Reshaping a nanobody against a DUF642 protein

Our target is a DUF642 domain-containing protein from flowering plants. The site is a patch of strands and neighbouring loops, where the binder, a nanobody, lays its CDR3 loop alongside the target's backbone.

Target sequence: MLPNGDFELGPKPSDMKGTEVLNKMAIPNWELTGFVEYISSGHTQGDMLLVVPAGKFAVRLGNEASIKQRIKVVKGMYYSLTFSAARTCAQDERLNISVAPDSGVIPVQTVYSSSGWDLYSWAFQAESEIAEIVIHNPGEEEDPACGPLIDGIAMKALYPPRPTNSKYKYILCFVRFLNIICMT

Starting binder: QVQLQESGGGLVQAGGSLRLSCAASGTTSSIDLIGWYRQAPGKEREFVAAILSNGKIIYADSVKGRFTISRDNAKNTVYLQMNSLKPEDTAVYYCAVGRRVSGARYKISYWGQGTQVTVSS

Here is the predicted structure of the unmutated complex.
């Protein structure tokens, strides 16, 4: 339910300079702020090789850069937000995550893992019909090639069991050749 | 340390196939990545394909769909099956091993001596 969370839809070549994304709207469904790179798995920098956790592409955030997406949600529904992150340098790299207006900023301090990529997850309850998901690098790294990679961003509704949910589950929608039949 | 021995290079016509082999020996327990790079005359060395210790396989865009990397764990050997070869694939092909050094980053620690692949038009 979070479109292009795996970044497999990327910028047009005209919106790129090397790996740098030049247009704040160039990555479909995401609004970018600051220095953002669109990285393919297998990207080489000297004797270093970058590997992304899901699919082929990921996003790297420079200092004070962010990505955000506004998404329609059901007021009162619970959601899980998950993503993968990795650092690009042997130094502290950090991420802040927020879901406005439903939650404040939740700092994800050091992005490090002995397994290469950290998996992050939390739940929130929608307090309105729109959630604004922001992932921000608050870092002040001096090396412009440093900064966290992000991939595999997903959001899922968390459904409690309901007395009649199984009945509706079996009769939600049928697609026939000439008609769509939906039942709630 | 780790020693890498490539084999299987040679001269082939465009559209043809070759299979490269790389045997790894020595202290192999610290290998997180094994794969192939190539270097054409006058160009920088570029990534071709790799297998990670968790089994994930990565290809460069220029070879995806034409090259297949595989591994024989029992023999510490990696293979590169190269199909539909083009003159642009002409290069010295290097076996490489690397270690994970941070998050998504792997550092190449050892290189083979290389094997020449020449694709004639």
């Amino acid at each position: 339910m979070l479109p292009n969370g795996d970044f497999e839809l990327g910028p047009k070549p005209s919106d790129m300079k090397g790996t740098e994304v030049l247009n704040k709207m160039a990555i479909p469904n995401w609004e970018l702020t600051g220095f953002v790179e669109y990285i393919s798995s297998g990207h080489t920098q000297g004797d270093m090789l970058l590997v992304v956790p899901a699919g082929k592409f990921a996003v790297r955030l420079g200092n004070e850069a962010s990505i955000k997406q506004r998404i329609k949600v059901v007021k009162g529904m619970y959601y899980s937000l998950t993503f993968s992150a990795a650092r690009t340098c042997a130094q502290d790299e950090r991420l802040n995550i927020s879901v406005a207006p439903d939650s404040g900023v939740i700092p994800v301090q050091t992005v490090y893992s002995s397994s290469g990529w950290d998996l992050y997850s939390w739940a929130f309850q929608a307090e309105s019909e729109i959630a604004e998901i922001v992932i921000h690098n608050p870092g002040e790294e001096e090396d412009p090639a440093c900064g966290p990679l992000i991939d595999g961003i997903a959001m899922k509704a968390l459904y409690p069991p309901r007395p009649t949910n199984s009945k509706y589950k079996y009769i939600l929608c049928f697609v026939r050749f000439l008609n769509i039949i939906c039942m709630t | 340390q780790v020693q890498l021995q490539e084999s299987g290079g040679g001269l082939v016509q465009a559209g043809g196939s070759l299979r490269l082999s790389c045997a790894a020996s020595g202290t192999t327990s610290s290998i997180d990545l094994i794969g192939w790079y190539r270097q054409a005359p006058g160009k920088e060395r570029e990534f071709v394909a790799a297998i990670l210790s968790n089994g994930k396989i990565i290809y460069a865009d220029s070879v995806k769909g034409r090259f297949t990397i595989s591994r024989d764990n029992a023999k510490n050997t990696v293979y590169l099956q190269m199909n539909s070869l083009k003159p642009e694939d002409t290069a010295v092909y290097y076996c490489a091993v690397g270690r994970r050094v941070s998050g998504a980053r792997y550092k190449i620690s050892y290189w083979g001596q290389g094997t020449q692949v020449t694709v004639s038009s």

Numbering runs sequentially along each chain, without an antibody scheme. Every structure here is computed, and every outcome comes from comparing predicted interfaces, with nothing measured.

At the start, binder Ala104, Tyr106 and Ile108 make backbone hydrogen bonds with target Val51, Leu49 and Asp47, respectively. Between them, binder Arg105 rests on target Met48, Leu50 and Thr88, and binder Lys107 forms a salt bridge with target Asp47. From CDR2, Leu52, Lys56 and Ile58 gather around target Val51. Each mutant is built on the running best and compared with it, and its swaps carry forward only if it does better.

1. Introduce L33R and R100T and what you get is a steep decline in predicted binding. Binder Leu33 only grazes target Leu49, while binder Arg100 lies along the target loop from Ser113 to Gly116. The mutant cannot be placed reliably, so we can only suspect the new charge near leucine or the shorter reach of threonine.

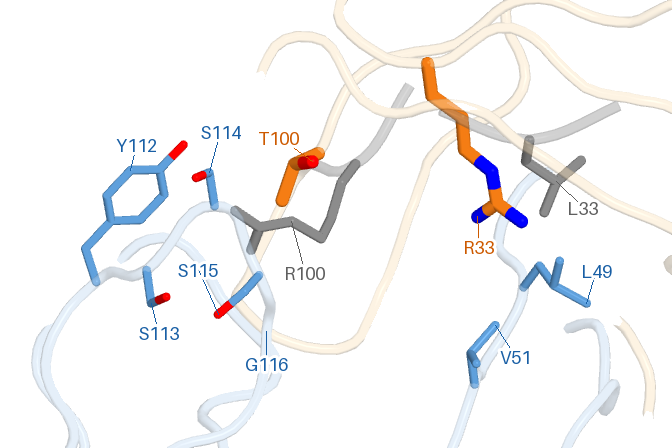
R100T and L33R, with old side chains in gray, new ones in orange, and target residues including Leu49 and Ser113 in blue. Dashes in these pictures mark polar contacts in a single prediction; a bond that most other predictions lack is treated as absent in the text.

2. Predicted affinity for the K56F, R100I, K107R variant stays about the same. The binder gives up hydrogen bonds to the backbone of target Val52 and Ser113, along with the salt bridge to target Asp47, yet all three new side chains still touch the target. Those polar links appear dispensable here.

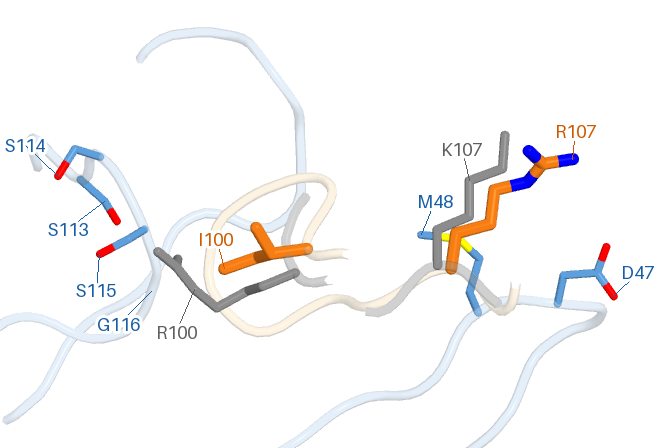
R100I and K107R with target Asp47, Met48 and Ser113 through Gly116.

3. The outcome of S102A and A104I is a predicted gain in binding to the target. Binder Ile104 keeps alanine's backbone bond and trades its contact with target Trp117 for a largely hydrophobic pocket: target Ile39, Val51, Pro53, Thr88 and Leu149. Filling it plausibly explains the gain, since binder position 102 stays peripheral, though the swaps are not separated. This mutant becomes the running best.

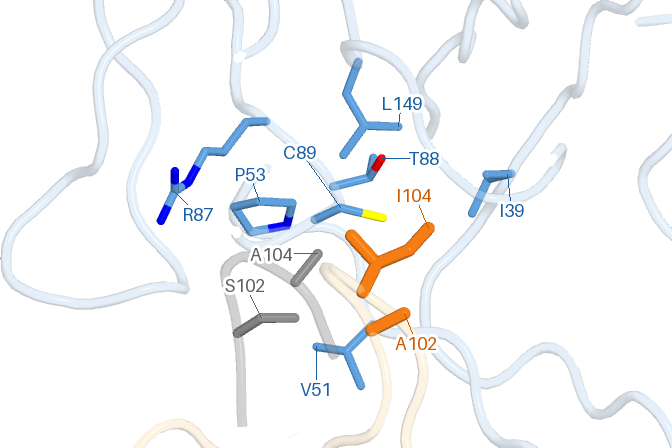
A104I and S102A with target Ile39, Val51, Pro53, Thr88 and Leu149.

4. When you put I58V, R105A and K107Y into the binder, predicted affinity for the target falls sharply. In the running best, binder Ile58 touches target Ser41 and Val51, while binder Arg105 and Lys107 cover target Leu50, Asp47 and Met48. Removing two long, positive side chains may strip CDR3 of support, but there is no trustworthy structure to check.

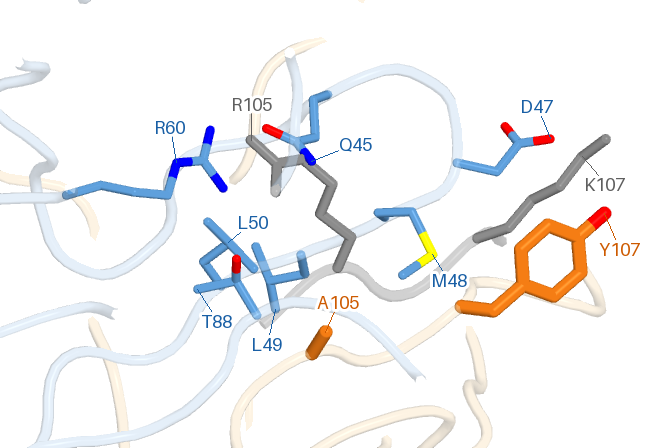
R105A and K107Y with target Asp47, Met48, Leu50 and Arg60.

5. The L33Y, G103D, I104S variant of the binder loses a great deal of predicted affinity. Binder Tyr33 still touches target Leu49, and binder Asp103 gains a salt bridge to target Arg87. Binder Ser104 hydrogen-bonds to that arginine's backbone but leaves the pocket unfilled. The new polar contacts apparently fail to offset the costs of these swaps.

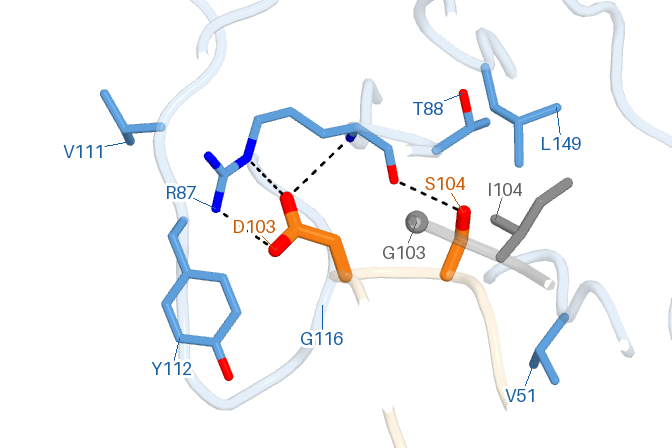
I104S and G103D with target Val51, Arg87, Thr88 and Leu149.

6. With N54D, A102P and I104A, the modelled complex stays about as strong as before. Binder Ala104 withdraws from the pocket, touching target Trp117 and bonding to the backbone of target Arg87. Binder Pro102 meets target Ala90, while binder Asp54 finds no lasting partner. The new contacts may compensate, so a small residue at 104 can be tolerated in some company.

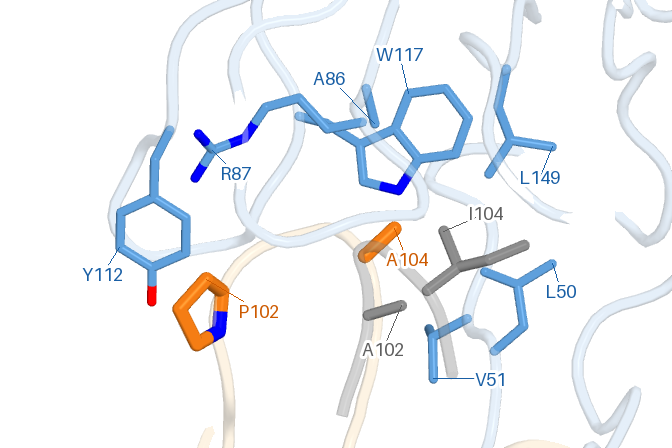
I104A and A102P with target Val51, Arg87 and Trp117.

7. Introduce I104Y and R105S and what you get is a decline in predicted binding. Binder Tyr104 fits against target Leu50 and Leu149 and hydrogen-bonds to the backbone of target Arg87 and Thr88. Binder Ser105, however, loses arginine's contact with target Leu50. The cost could lie there, so we cannot condemn tyrosine alone.

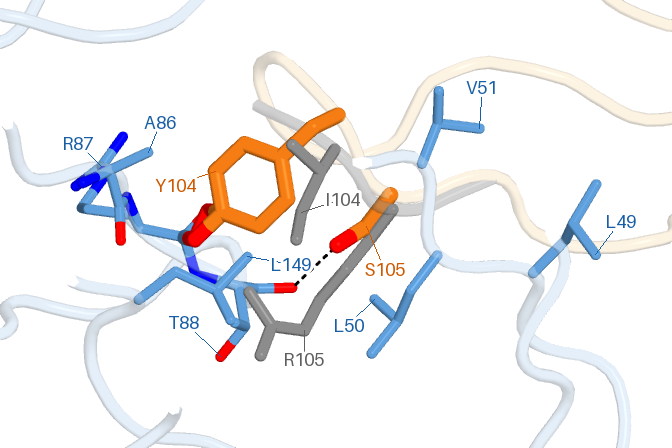
I104Y and R105S, with the old binder laid onto the new pose, beside target Leu50, Arg87 and Thr88.

8. Predicted affinity for the A102V, K107R variant is essentially unchanged. Binder Val102 now reaches target Cys89 and Ala90, and binder Arg107 keeps lysine's packing while restoring a salt bridge to target Asp47 that the running best lacks. Added contacts need not bring a gain, and lysine and arginine again look interchangeable.

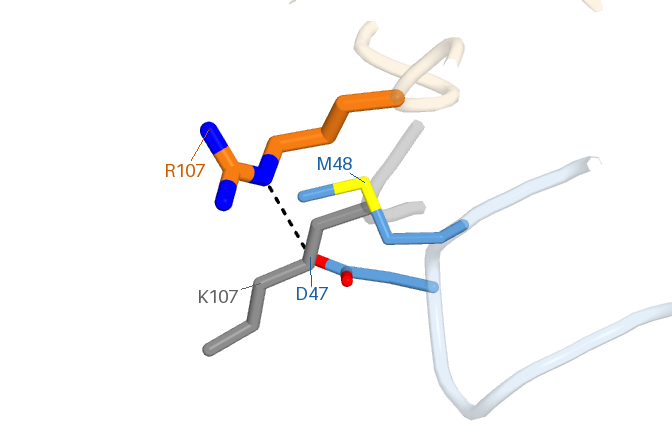
K107R with target Asp47 and Met48.

9. The outcome of I58P and Y106R is a large predicted loss of binding. Binder Ile58 and Tyr106 both lean on target Val51, and after the swaps no dependable arrangement emerges. Proline may distort the CDR2 strand, and arginine brings charge to a hydrophobic surface. Either could be responsible.

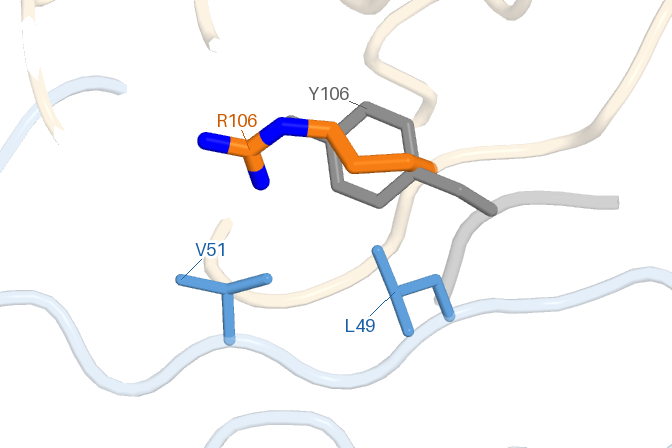
Y106R with target Leu49 and Val51.

10. When you put R105A and K107R into the binder, computed affinity for the target falls. Binder Arg107 again pairs with target Asp47, but binder Ala105 only brushes target Leu50, on which Arg105 rests. Since K107R appears in two neutral mutants, suspicion falls on the shortened side chain at 105, even though arginine there sits near the like charge of target Arg60.

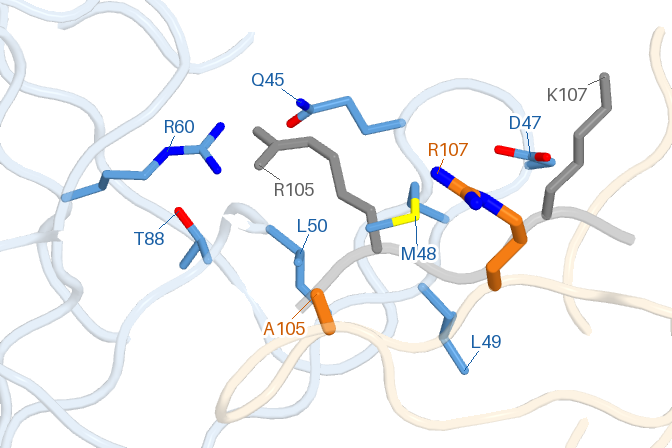
R105A and K107R with target Asp47, Met48, Leu50 and Arg60.

11. The I104F, I108Y variant of the binder gains predicted affinity. Binder Phe104 retains contact with target Ile39, Thr88 and Leu149, and exchanges packing against Val51 and Pro53 for Leu50 and Arg60. Binder Tyr108 adds contact with target Leu49, and both positions keep their backbone bonds. Either ring may help by covering more nonpolar surface. Both swaps join the running best.

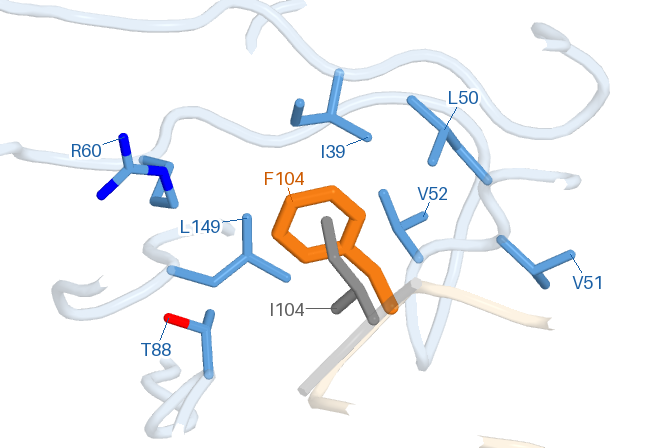
I104F with target Ile39, Leu50, Arg60, Thr88 and Leu149.

12. Owing to R100K, Y106N and Y108G, the complex is predicted to weaken greatly. The swaps replace the arginine that bonds to target Ser113 and remove the rings covering target Val51 and Leu49. Glycine may also loosen the paired backbone, though the mutant's placement is too uncertain to tell.

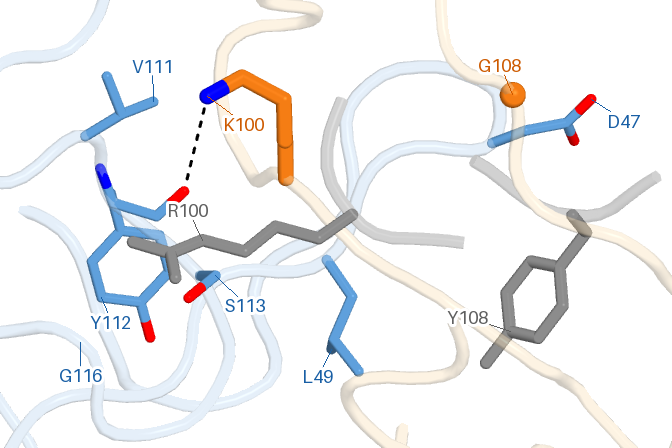
R100K and Y108G with target Asp47, Leu49 and Ser113.

13. Introduce L52F and K107N and what you get is a severe decline in expected binding. Binder Leu52 normally sits against target Val51, and binder Lys107 against target Asp47 and Met48. Phenylalanine might crowd its neighbours, and asparagine lacks lysine's reach and charge. Without a credible docked structure, both ideas remain conjecture.

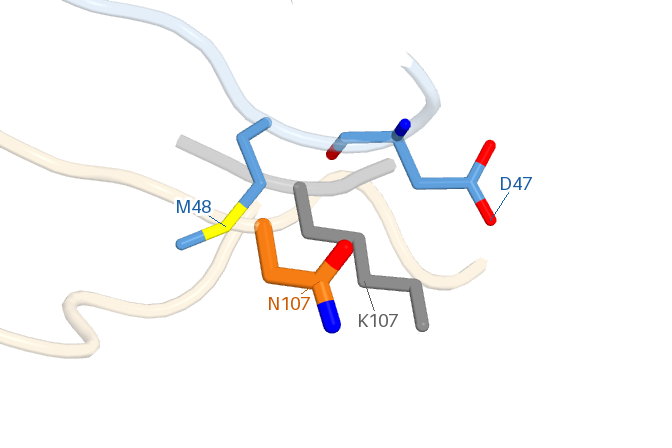
K107N with target Asp47 and Met48.

14. Predicted affinity for the N54E, A102P variant goes down. Neither position makes more than glancing contact before or after, so the local contacts explain little. Elsewhere, binder Phe104 loses target Ile39 and Leu50 and picks up Pro53, which suggests an indirect effect on how the ring is seated.

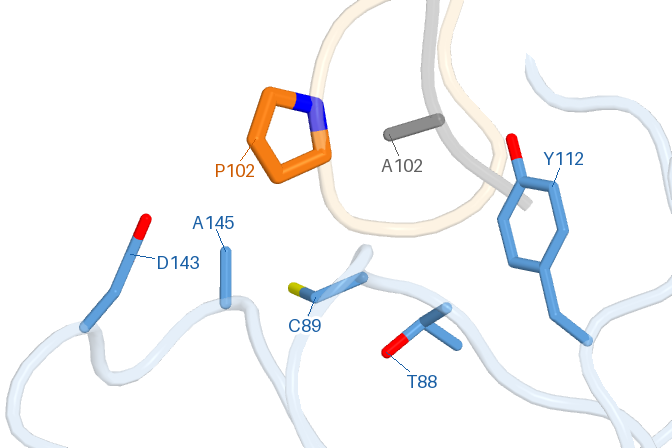
A102P with target Thr88, Cys89, Asp143 and Ala145.

15. The outcome of Y106W and K107N is a heavy loss of predicted binding. The original residues lie in the middle of the paired stretch, against target Asp47 through Leu49 and Val51, and the mutant finds no convincing fit. Tryptophan may be too bulky. Asparagine at 107 has now accompanied two large losses, though never alone.

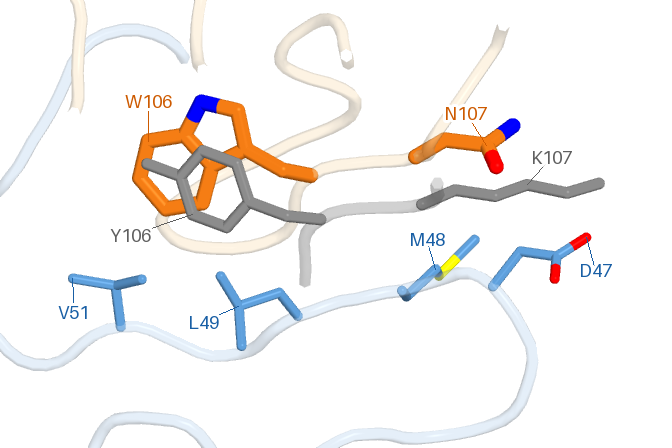
Y106W and K107N with target Asp47, Met48, Leu49 and Val51.

16. When you put F104L and Y108N into the binder, modelled affinity for the target falls. Binder Leu104 stays in the pocket but no longer reaches target Arg60, and binder Asn108 lets go of target Leu49. Both backbone bonds survive, which points to the side chains, without telling us which matters more.

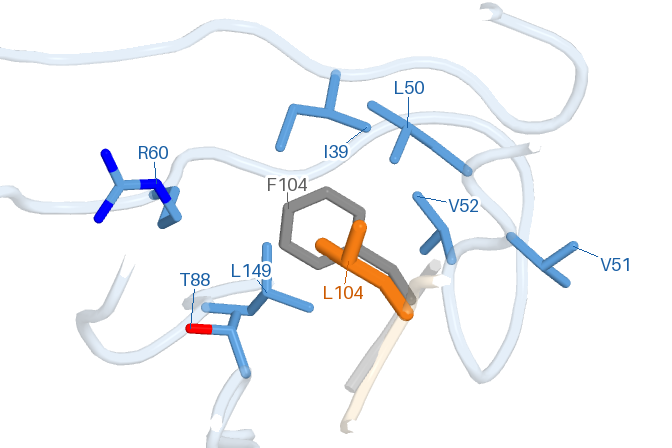
F104L with target Ile39, Leu50, Arg60 and Leu149.

17. The F104S, R105T variant of the binder loses much of its predicted affinity. Binder Ser104 vacates the pocket and binder Thr105 loses target Leu50, although they gain hydrogen bonds to the backbone of target Arg87 and Thr88. As in mutant 5, such bonds seem a poor exchange for hydrophobic packing.

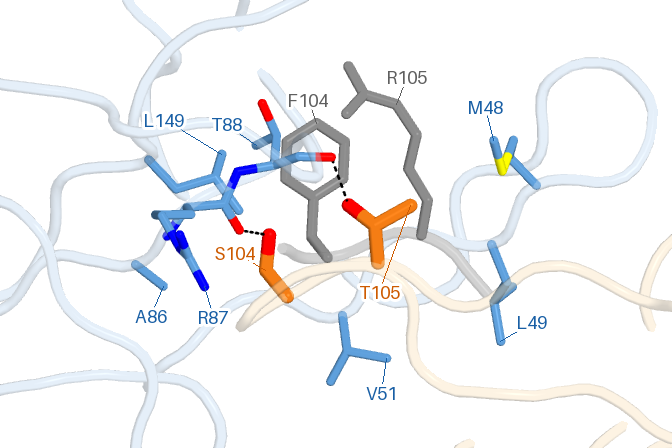
F104S and R105T with target Met48, Arg87, Thr88 and Leu149.

18. Owing to A50V, I58V and Y108R, the complex is predicted to strengthen. Binder Val50 settles against target Leu49, which alanine hardly reaches, and binder Val58 keeps isoleucine's contacts with target Ser41 and Val51. Binder Arg108 loses target Leu49 but retains its backbone bond to target Asp47. Perhaps Val50 takes over covering that leucine while arginine suits the nearby negative charge. All three swaps are kept.

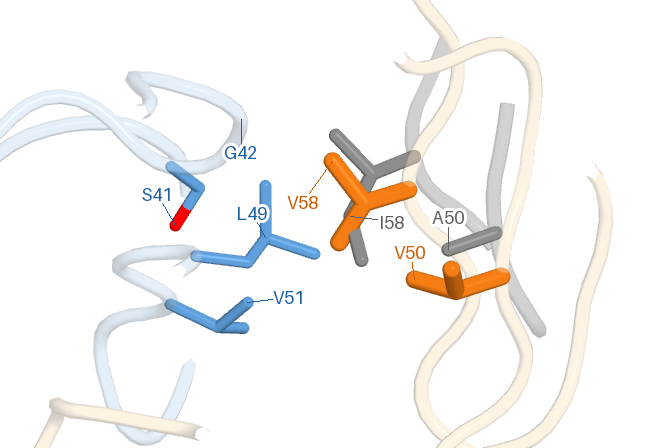
I58V and A50V with target Ser41, Gly42, Leu49 and Val51.

Mutant 18 is the best design overall, and it is predicted to bind far better than the start. It carries A50V, I58V, S102A, A104F and I108R, and its interface is modelled with confidence.

Final binder: QVQLQESGGGLVQAGGSLRLSCAASGTTSSIDLIGWYRQAPGKEREFVAVILSNGKIVYADSVKGRFTISRDNAKNTVYLQMNSLKPEDTAVYYCAVGRRVAGFRYKRSYWGQGTQVTVSS

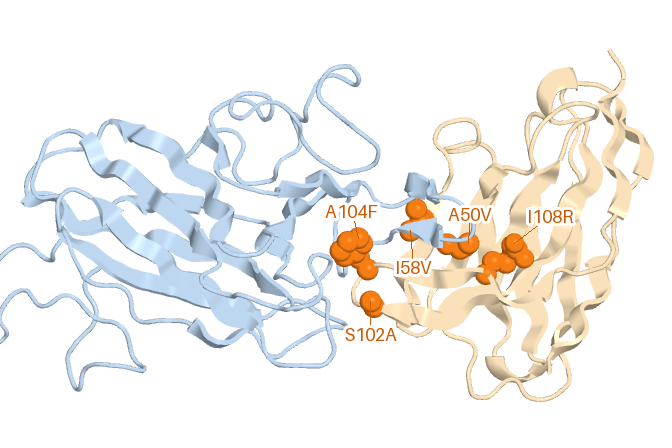
The whole final complex, with the target in pale blue, the binder in pale orange, and side chains that differ from the start as orange spheres.

So what does this target want? The predictions favor a CDR3 whose positions 104, 106 and 108 pair with the backbone of target Val51, Leu49 and Asp47. At binder 104, they lean toward a large hydrophobic side chain, phenylalanine in the best design, reaching target Ile39, Leu50 and Leu149. They favor keeping binder Arg105, which lies on target Leu50 and ends up paired with target Glu37, along with binder Tyr106 over target Val51, and lysine or arginine at binder 107 beside target Asp47. Around this core, hydrophobic binder residues at 47, 50, 52 and 58 cover target Leu49 and Val51, while binder 102 and 108 accept more varied side chains.

The predictions argue against serine at binder 104, short side chains at 105, replacing the tyrosine at 106, and giving up the positive charge at 107. Because these swaps all come in combination, each warning is an inference. On the whole, the predictions favor preserving the backbone pairing and its surrounding packing over collecting extra hydrogen bonds or salt bridges.